Our target is a transglycosylase SLT domain-containing protein from Aestuariivirga. The site we are looking at is formed by two helical stretches and the loops beside them.

Here is the target: MAPAQGVPTWFALRIAHVESNYNAHMRGSAGEYGVFQMKCATAKDIGFRGNCGALLDARTNIQWGLRHLAIAIGKSGGNLRLAASKHNGGLGRRTVVASYVAKVF

And here is our starting point, a minibinder of 83 residues: MSREEMMIFFAEEAFKLNKAGKGPASPKTLAAIQKWARNLIKARPGHAKEIRKLIKQLEKHKGNADKVKKAFLKIIRIALIPQ

Backbone model:
């Protein structure tokens, strides 16, 4: 929970809404999983050790999605538009993804 | 309800509505959403009139889970408004 404490509730809910409309069983076209549309490789990069299919469990997906968002916010200096863009395009991204940000905000 | 519990609730109930499609929402799902929405009024008294209207839509459309889901998502959007 500590990595997720810096994620505003409205922001987390908004990302989940945009990504899957809260569909825990959604598989994205690029292999994304569940509520936050996490790629398994992304989850593993930030510490997930389970089978990728476990990311279709809502509780697991939300825990790791919130961790990813917290990391993205930290790497963005608190800039939520950039944090959303890092969630969408990868933590190494340094610019806003305007089309995605328009959906979130 | 914690942030994680709320998100899990949204995910689980939305899934059940998606599965039912144009068929009726289960009474259990409808009741759970209505209970949550009534509690949201207490947390968001400035939106009480809008939330009550949406609760009526949940009941009005209980025979069509897709329509129940549309009303549910509108209530969720109220919960997303920063305080």
């Amino acid at each position: 929970m500590a990595p997720a404490q810096g994620v505003p509730t409205w922001f987390a809910l908004r990302i989940a809404h945009v990504e899957s409309n809260y569909n825990a069983h959604m598989r994205g076209s690029a292999g994304e999983y569940g509520v936050f549309q996490m790629k398994c490789a992304t989850a593993k990069d930030i510490g997930f050790r389970g089978n990728c299919g476990a990311l279709l469990d809502a509780r697991t997906n939300i825990q790791w999605g919130l961790r990813h968002l917290a990391i993205a916010i930290g790497k963005s200096g608190g800039n939520l538009r950039l944090a959303a863009s890092k969630h969408n395009g990868g933590l190494g991204r340094r610019t806003v993804v305007a089309s995605y940000v328009a959906k979130v905000f | 309800m914690s942030r994680e519990e709320m998100m899990i609730f949204f995910a689980e109930e939305a899934f059940k509505l998606n599965k039912a499609g144009k068929g009726p929402a289960s009474p259990k799902t409808l009741a759970a959403i209505q209970k949550w929405a009534r509690n949201l009024i207490k947390a968001r008294p400035g939106h009480a009139k809008e939330i009550r209207k949406l609760i009526k839509q949940l009941e009005k459309h209980k025979g069509n889970a897709d329509k129940v889901k549309k009303a549910f998502l509108k209530i969720i959007r109220i919960a997303l408004i920063p305080q």

Every structure and binding outcome that follows is computed, with no measurement behind it. The binder meets the site mainly through its first and fourth helices. We compare each variant with the best design so far, the parent, and carry substitutions forward only when they improve on it.

We begin with three binder substitutions: A11->L in helix 1, with L73->S and A79->I in helix 4. A11 rests on target Y22, L73 lies against target N21, and A79 grazes target L13. In this variant, the interaction is predicted to be strongly disfavored. No reliable pose emerges, and we cannot say which substitution is responsible.

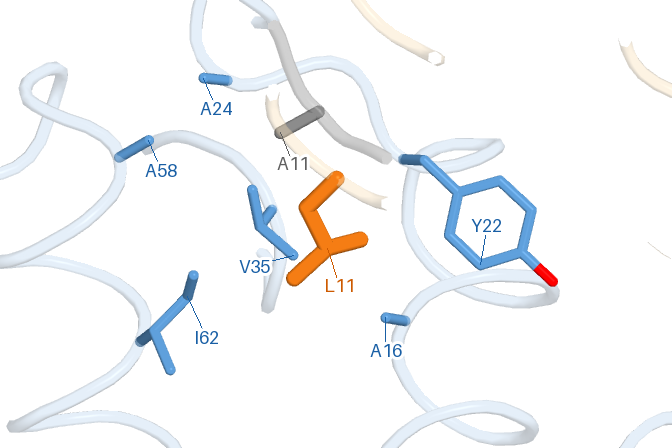
A11->L, with the old side chain in gray, the new one in orange, and target residues including Y22, V35 and I62 in blue. Here and below, any dashes link polar atoms that lie close in one sampled model; the text counts only contacts that most of the models share.

Next comes R77->K, at a helix 4 position that makes no lasting contact with the target. The modelled complex appears about as stable as the parent. Lysine keeps the positive charge and likewise finds no steady partner, so we stay with arginine.

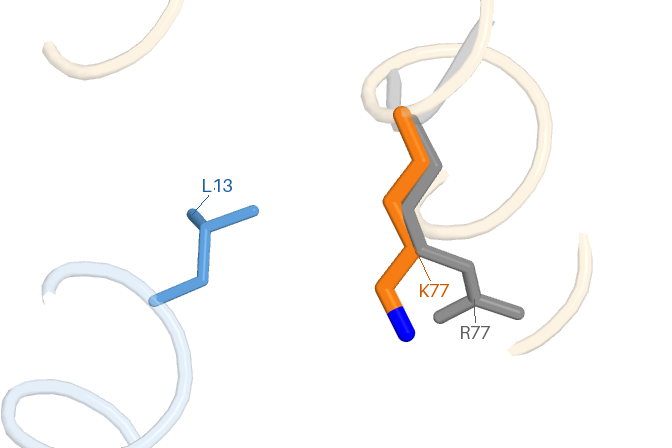
R77->K near target L13, with the old binder laid onto the new pose.

Now take A79->S, which adds a hydroxyl to the alanine that grazes target L13. The computed verdict is neutral. Serine makes no consistent contact, which suggests that the original touch contributes little.

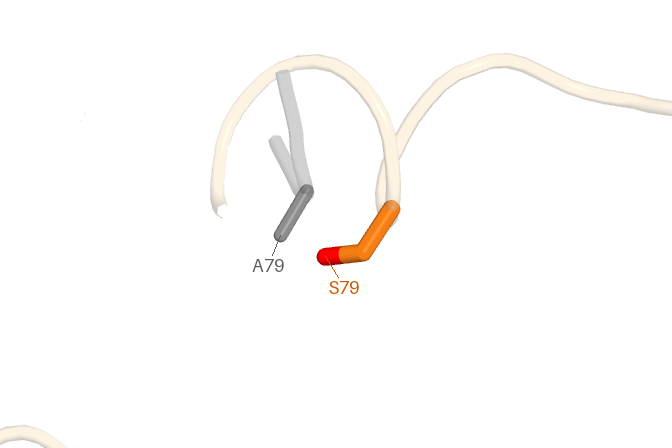
A79->S, with no target residue close enough to draw.

Back in helix 1, I8->D replaces an isoleucine that lies against target R59 and I62. The predicted association is disfavored relative to the parent, and the pose becomes uncertain. You might expect aspartate to pair with that arginine, but the loss of nonpolar contact probably outweighs any attraction.

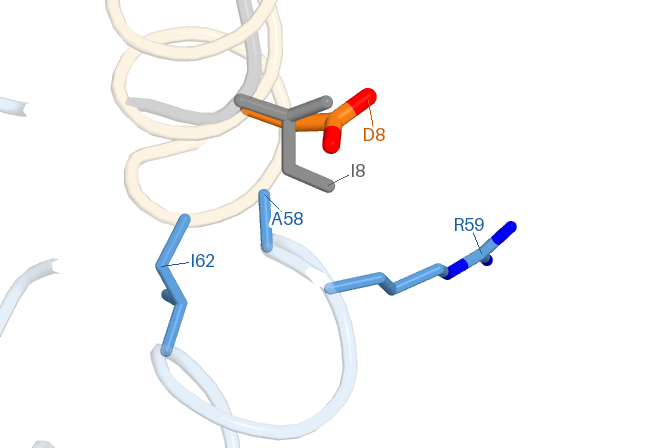
I8->D beside target A58, R59 and I62.

This variant combines A11->H, F15->A and P82->W. In helix 1, A11 meets target Y22 and F15 meets target H25, while P82, in the binder's tail, sits on target W10. Predicted binding is down sharply. With three substitutions and no trustworthy pose, the cause stays open, and the starting design is still our parent.

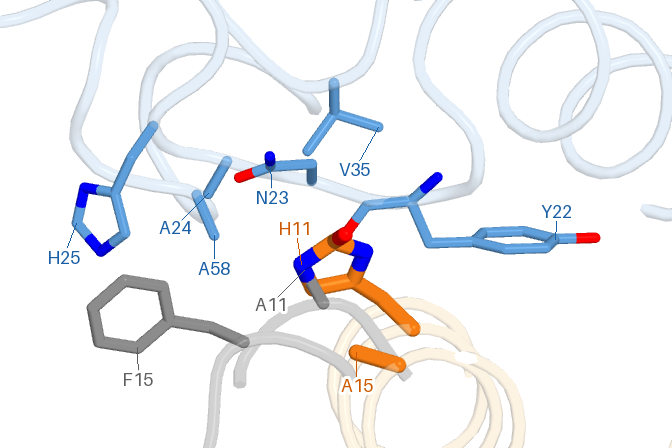
A11->H and F15->A, with target residues including Y22, A24 and H25.

Consider A14->I, where a helix 1 alanine only just reaches target Y22. The modelled interaction benefits. Isoleucine settles against the tyrosine, plausibly covering surface that a methyl group cannot, and binder R77 gains a hydrogen bond to target H17. This becomes the parent.

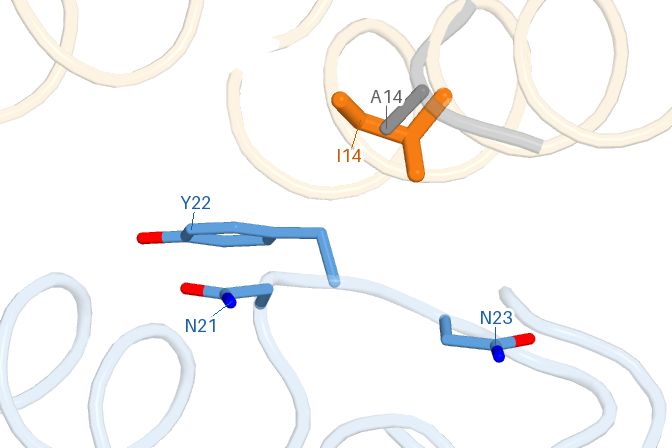
A14->I next to target N21, Y22 and N23.

In the tail, P82->Y changes the proline that rests on target W10. We get a prediction of essentially unaffected binding. Tyrosine lies on the same tryptophan, apparently with no advantage from its aromatic ring, and proline stays.

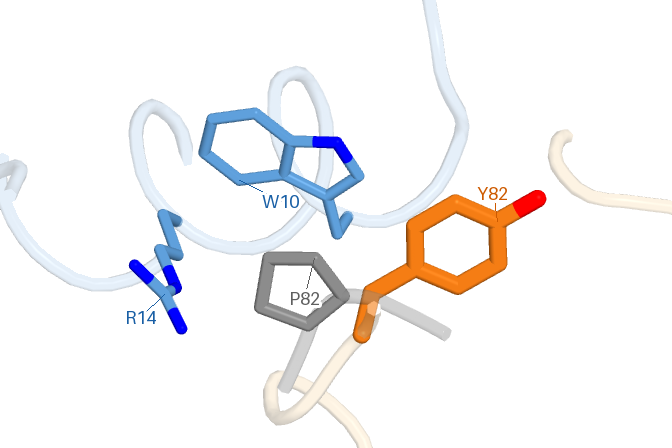
P82->Y with target W10 and R14.

Now M7->R. This helix 1 methionine sits among target A12, L13, F36 and I62. With arginine there, the computed complex appears far less stable than the parent. There is no dependable pose to inspect, but those neighbors are all nonpolar, and a charge would probably give up its surrounding water for little in return.

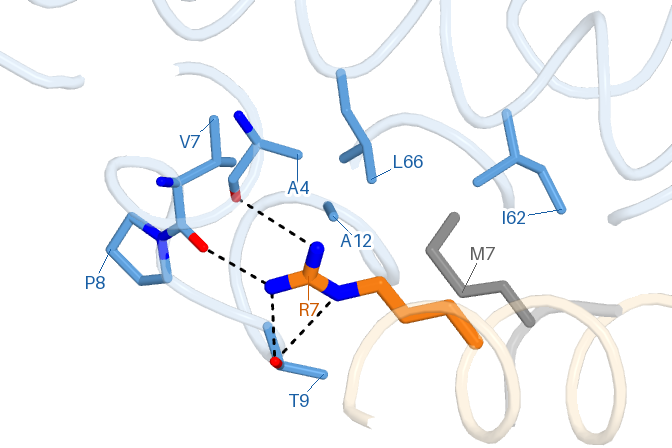
M7->R with target residues including T9, A12, I62 and L66.

Here we change three helix 1 residues together: F10->I, A11->L and F15->H. In the parent, F10 contacts target L13 and Y22, A11 brushes target Y22, V35 and A58, and F15 leans on target H25. The predicted verdict is a loss.

The pose shifts. L11 reaches target L13, Y22, F36 and I62, and H15 hydrogen bonds to the backbone of target Y22 and A24. But I10 only skims target L13, binder R3 loses its contacts with target A4 and L66, and binder L73 leaves target N21. The new contacts seem not to repay the lost ones, though we cannot blame any one substitution.

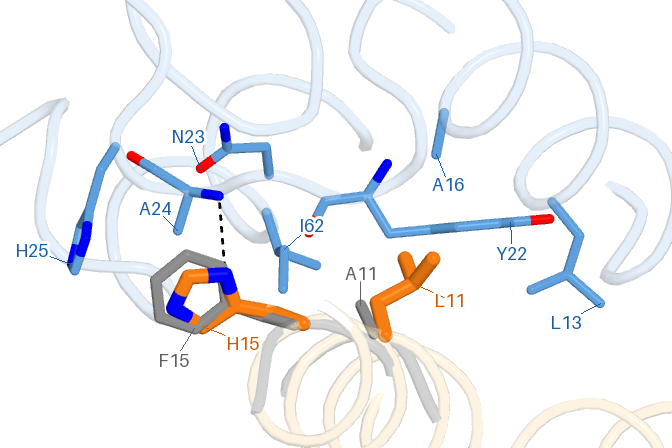
A11->L and F15->H near target L13, Y22, A24 and H25, with the old binder laid onto the new pose.

Over in helix 4, we have L80->E. The leucine lies against target L13, R14 and H17, and its backbone hydrogen bonds to R14. The modelled association is strongly favored over the parent. Glutamate still touches all three, while forming a salt bridge with target R14 and hydrogen bonds to target H17 and Y22. Binder E4 also picks up a hydrogen bond to target Q63. The likely lesson is that this patch has polar groups that a leucine side chain can cover but cannot satisfy. We carry E80 forward alongside I14.

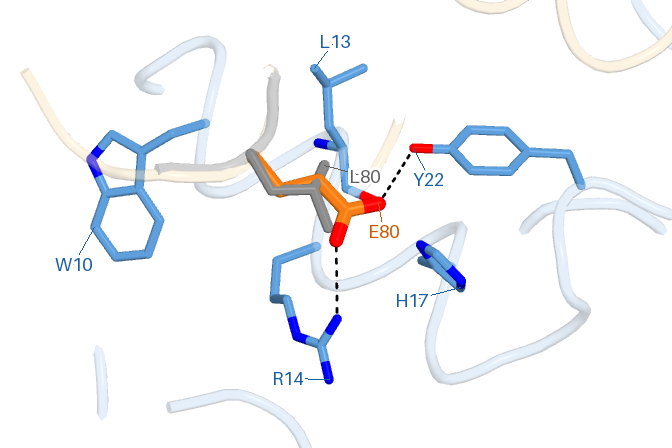
L80->E among target W10, L13, R14, H17 and Y22.

What about M7->E, at the methionine surrounded by target A12, L13, F36 and I62? Computed binding falls far below the parent's. Glutamate touches the same residues, while binder E4 no longer rests against target Q63. As with arginine, the probable cost is a charge in a nonpolar pocket. Notice that keeping the neighbors does not mean matching their chemistry.

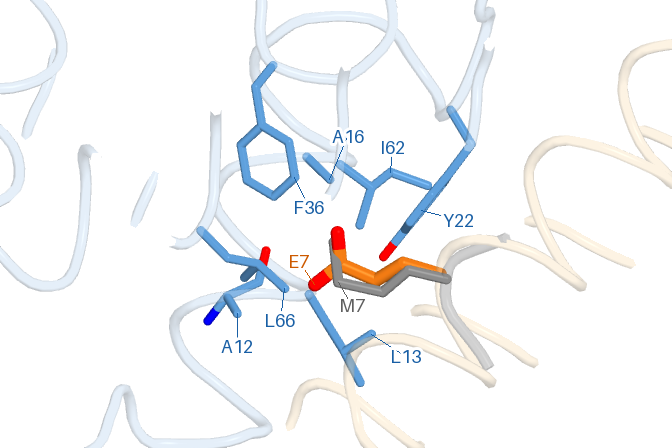
M7->E among target residues including A12, L13, F36 and I62.

Then there is I81->L, at a tail residue in glancing contact with target W10. The predicted interaction is largely unaffected. Leucine makes the same faint contact, so the branching here seems to matter little, and the parent stands.

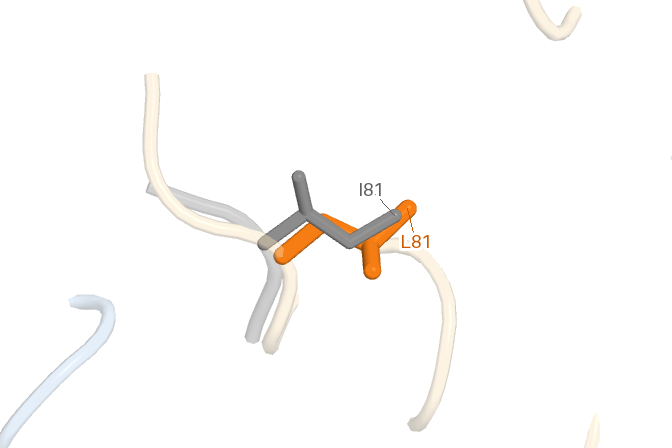
I81->L, with no target residue near enough to show.

With I76->Y, we replace a helix 4 isoleucine that sits against target Y22. Binding is expected to be heavily disfavored. The new tyrosine contacts target T9 and L13 instead. Although binder M7 gains target L66, binder L73, R77 and E80 lose their packing against target N21, H17 and R14, respectively. The larger ring probably disturbs how the whole helix sits.

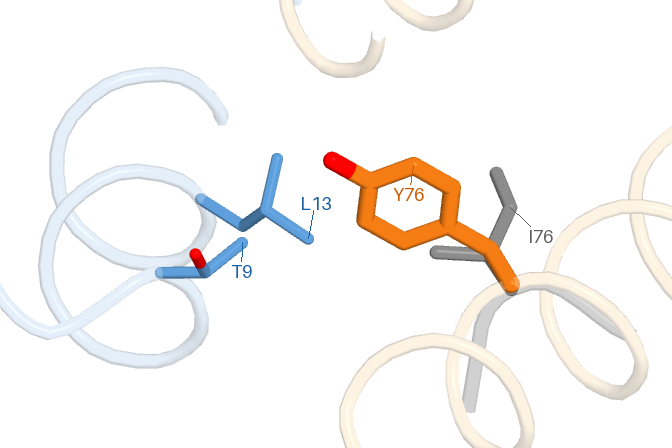
I76->Y near target T9 and L13, with the old binder laid onto the new pose.

We return to helix 1 for A11->S, where alanine lightly touches target Y22, A24, V35 and A58. The modelled complex appears roughly as stable as the parent. Serine hydrogen bonds to the backbone of target Y22, but binder E4 loses its hold on target Q63. The two effects may cancel, and we keep alanine.

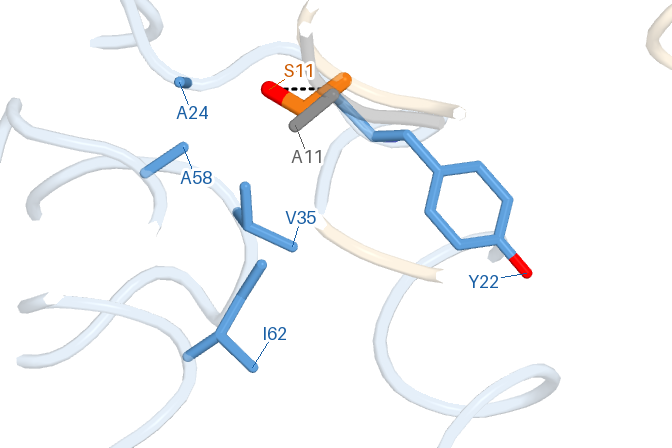
A11->S with target Y22, A24, V35, A58 and I62.

Our next substitution is L73->T, at a helix 4 leucine now touching target H17 and N21. The prediction comes out neutral. Threonine scarcely reaches N21, suggesting that these contacts are not a major support. The parent is unchanged.

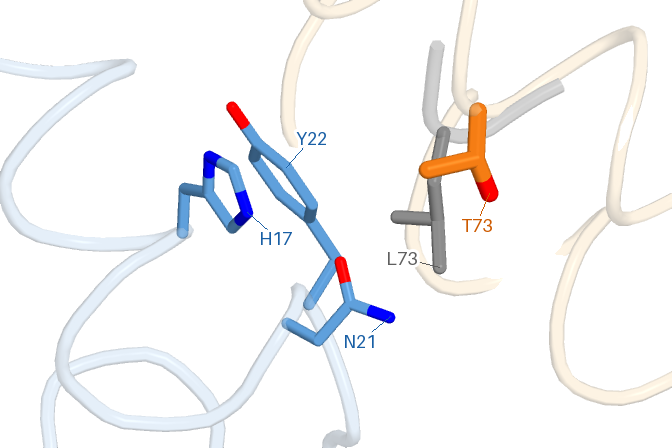
L73->T beside target H17, N21 and Y22.

Now M7->L, again at the methionine enclosed by target A12, L13, F36 and I62. The computed association is favored over the parent. Leucine gives up target A12, keeps the others, and adds target Y22 and L66. Unlike arginine and glutamate it is nonpolar, and its branched shape may fit the pocket better than flexible methionine does. L7 joins the parent.

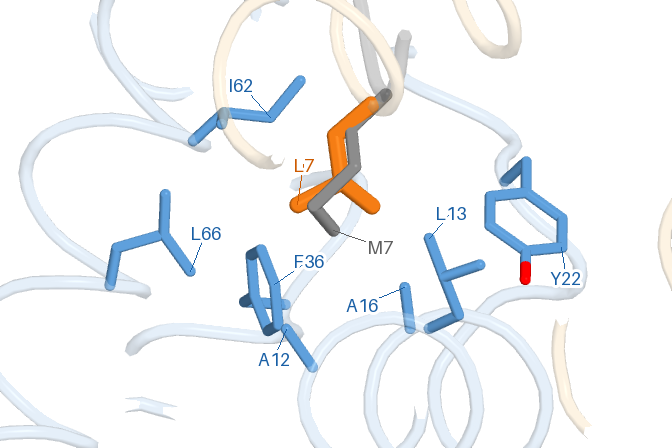
M7->L among target residues including L13, Y22, F36, I62 and L66.

Take R3->L, F15->T and D66->K together. In helix 1, R3 hydrogen bonds to the backbone of target Q5 and V7 and lies against those residues, T9 and L66. F15 rests on target H25, and binder D66, in helix 4, has no regular target partner. Predicted binding is up, and we keep all three.

L3 exchanges the hydrogen bonds for nonpolar contact with target V7, T9, A12 and L66. T15 still touches target H25, and K66 has no steady contact either. The leucine is a tempting explanation, but no variant separates its effect from the other two.

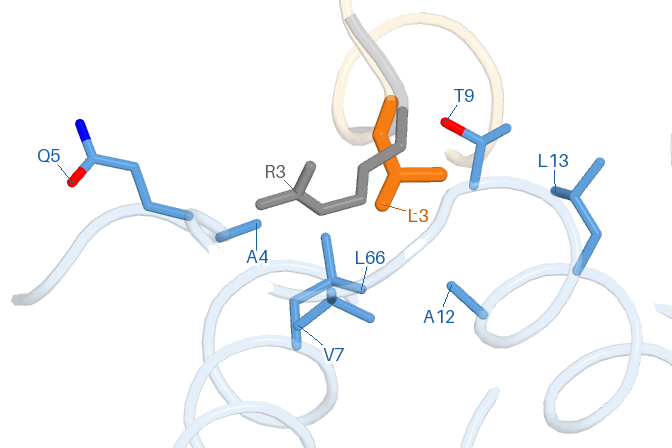
R3->L with target residues including V7, T9, A12 and L66.

That variant is the best overall, and it is predicted to bind far better than the start. It carries R3->L, M7->L, A14->I, F15->T, D66->K and L80->E.

Here is its sequence: MSLEEMLIFFAEEITKLNKAGKGPASPKTLAAIQKWARNLIKARPGHAKEIRKLIKQLEKHKGNAKKVKKAFLKIIRIAEIPQ

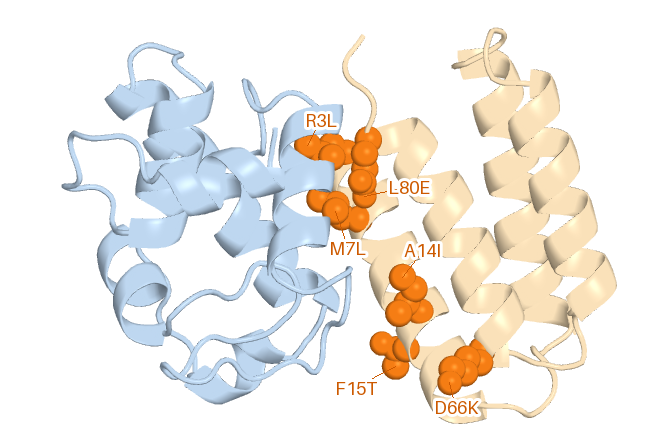
The whole final complex, with the target in pale blue, the binder in pale orange, and side chains that differ from the start as orange spheres.

So what does this target want? Along binder helix 1, the predictions favor a nonpolar face: leucine at position 7 in the pocket around target L13, F36 and I62, isoleucine at 8 against target R59 and I62, and isoleucine at 14 on target Y22. Binder L3, F10 and T15 also sit in the interface, though their individual worth is unresolved. On helix 4, the predictions favor glutamate at 80, where target R14, H17 and Y22 supply polar partners, and isoleucine over tyrosine at 76.

They argue against either charge at binder position 7 and against aspartate at 8. Small residues look safest at 11, although larger ones appear only in combinations. The single substitutions at 73, 77, 79, 81 and 82 make little computed difference. Overall, the predictions favor well-fitting nonpolar side chains in the pocket, with charge placed where the target has partners for it.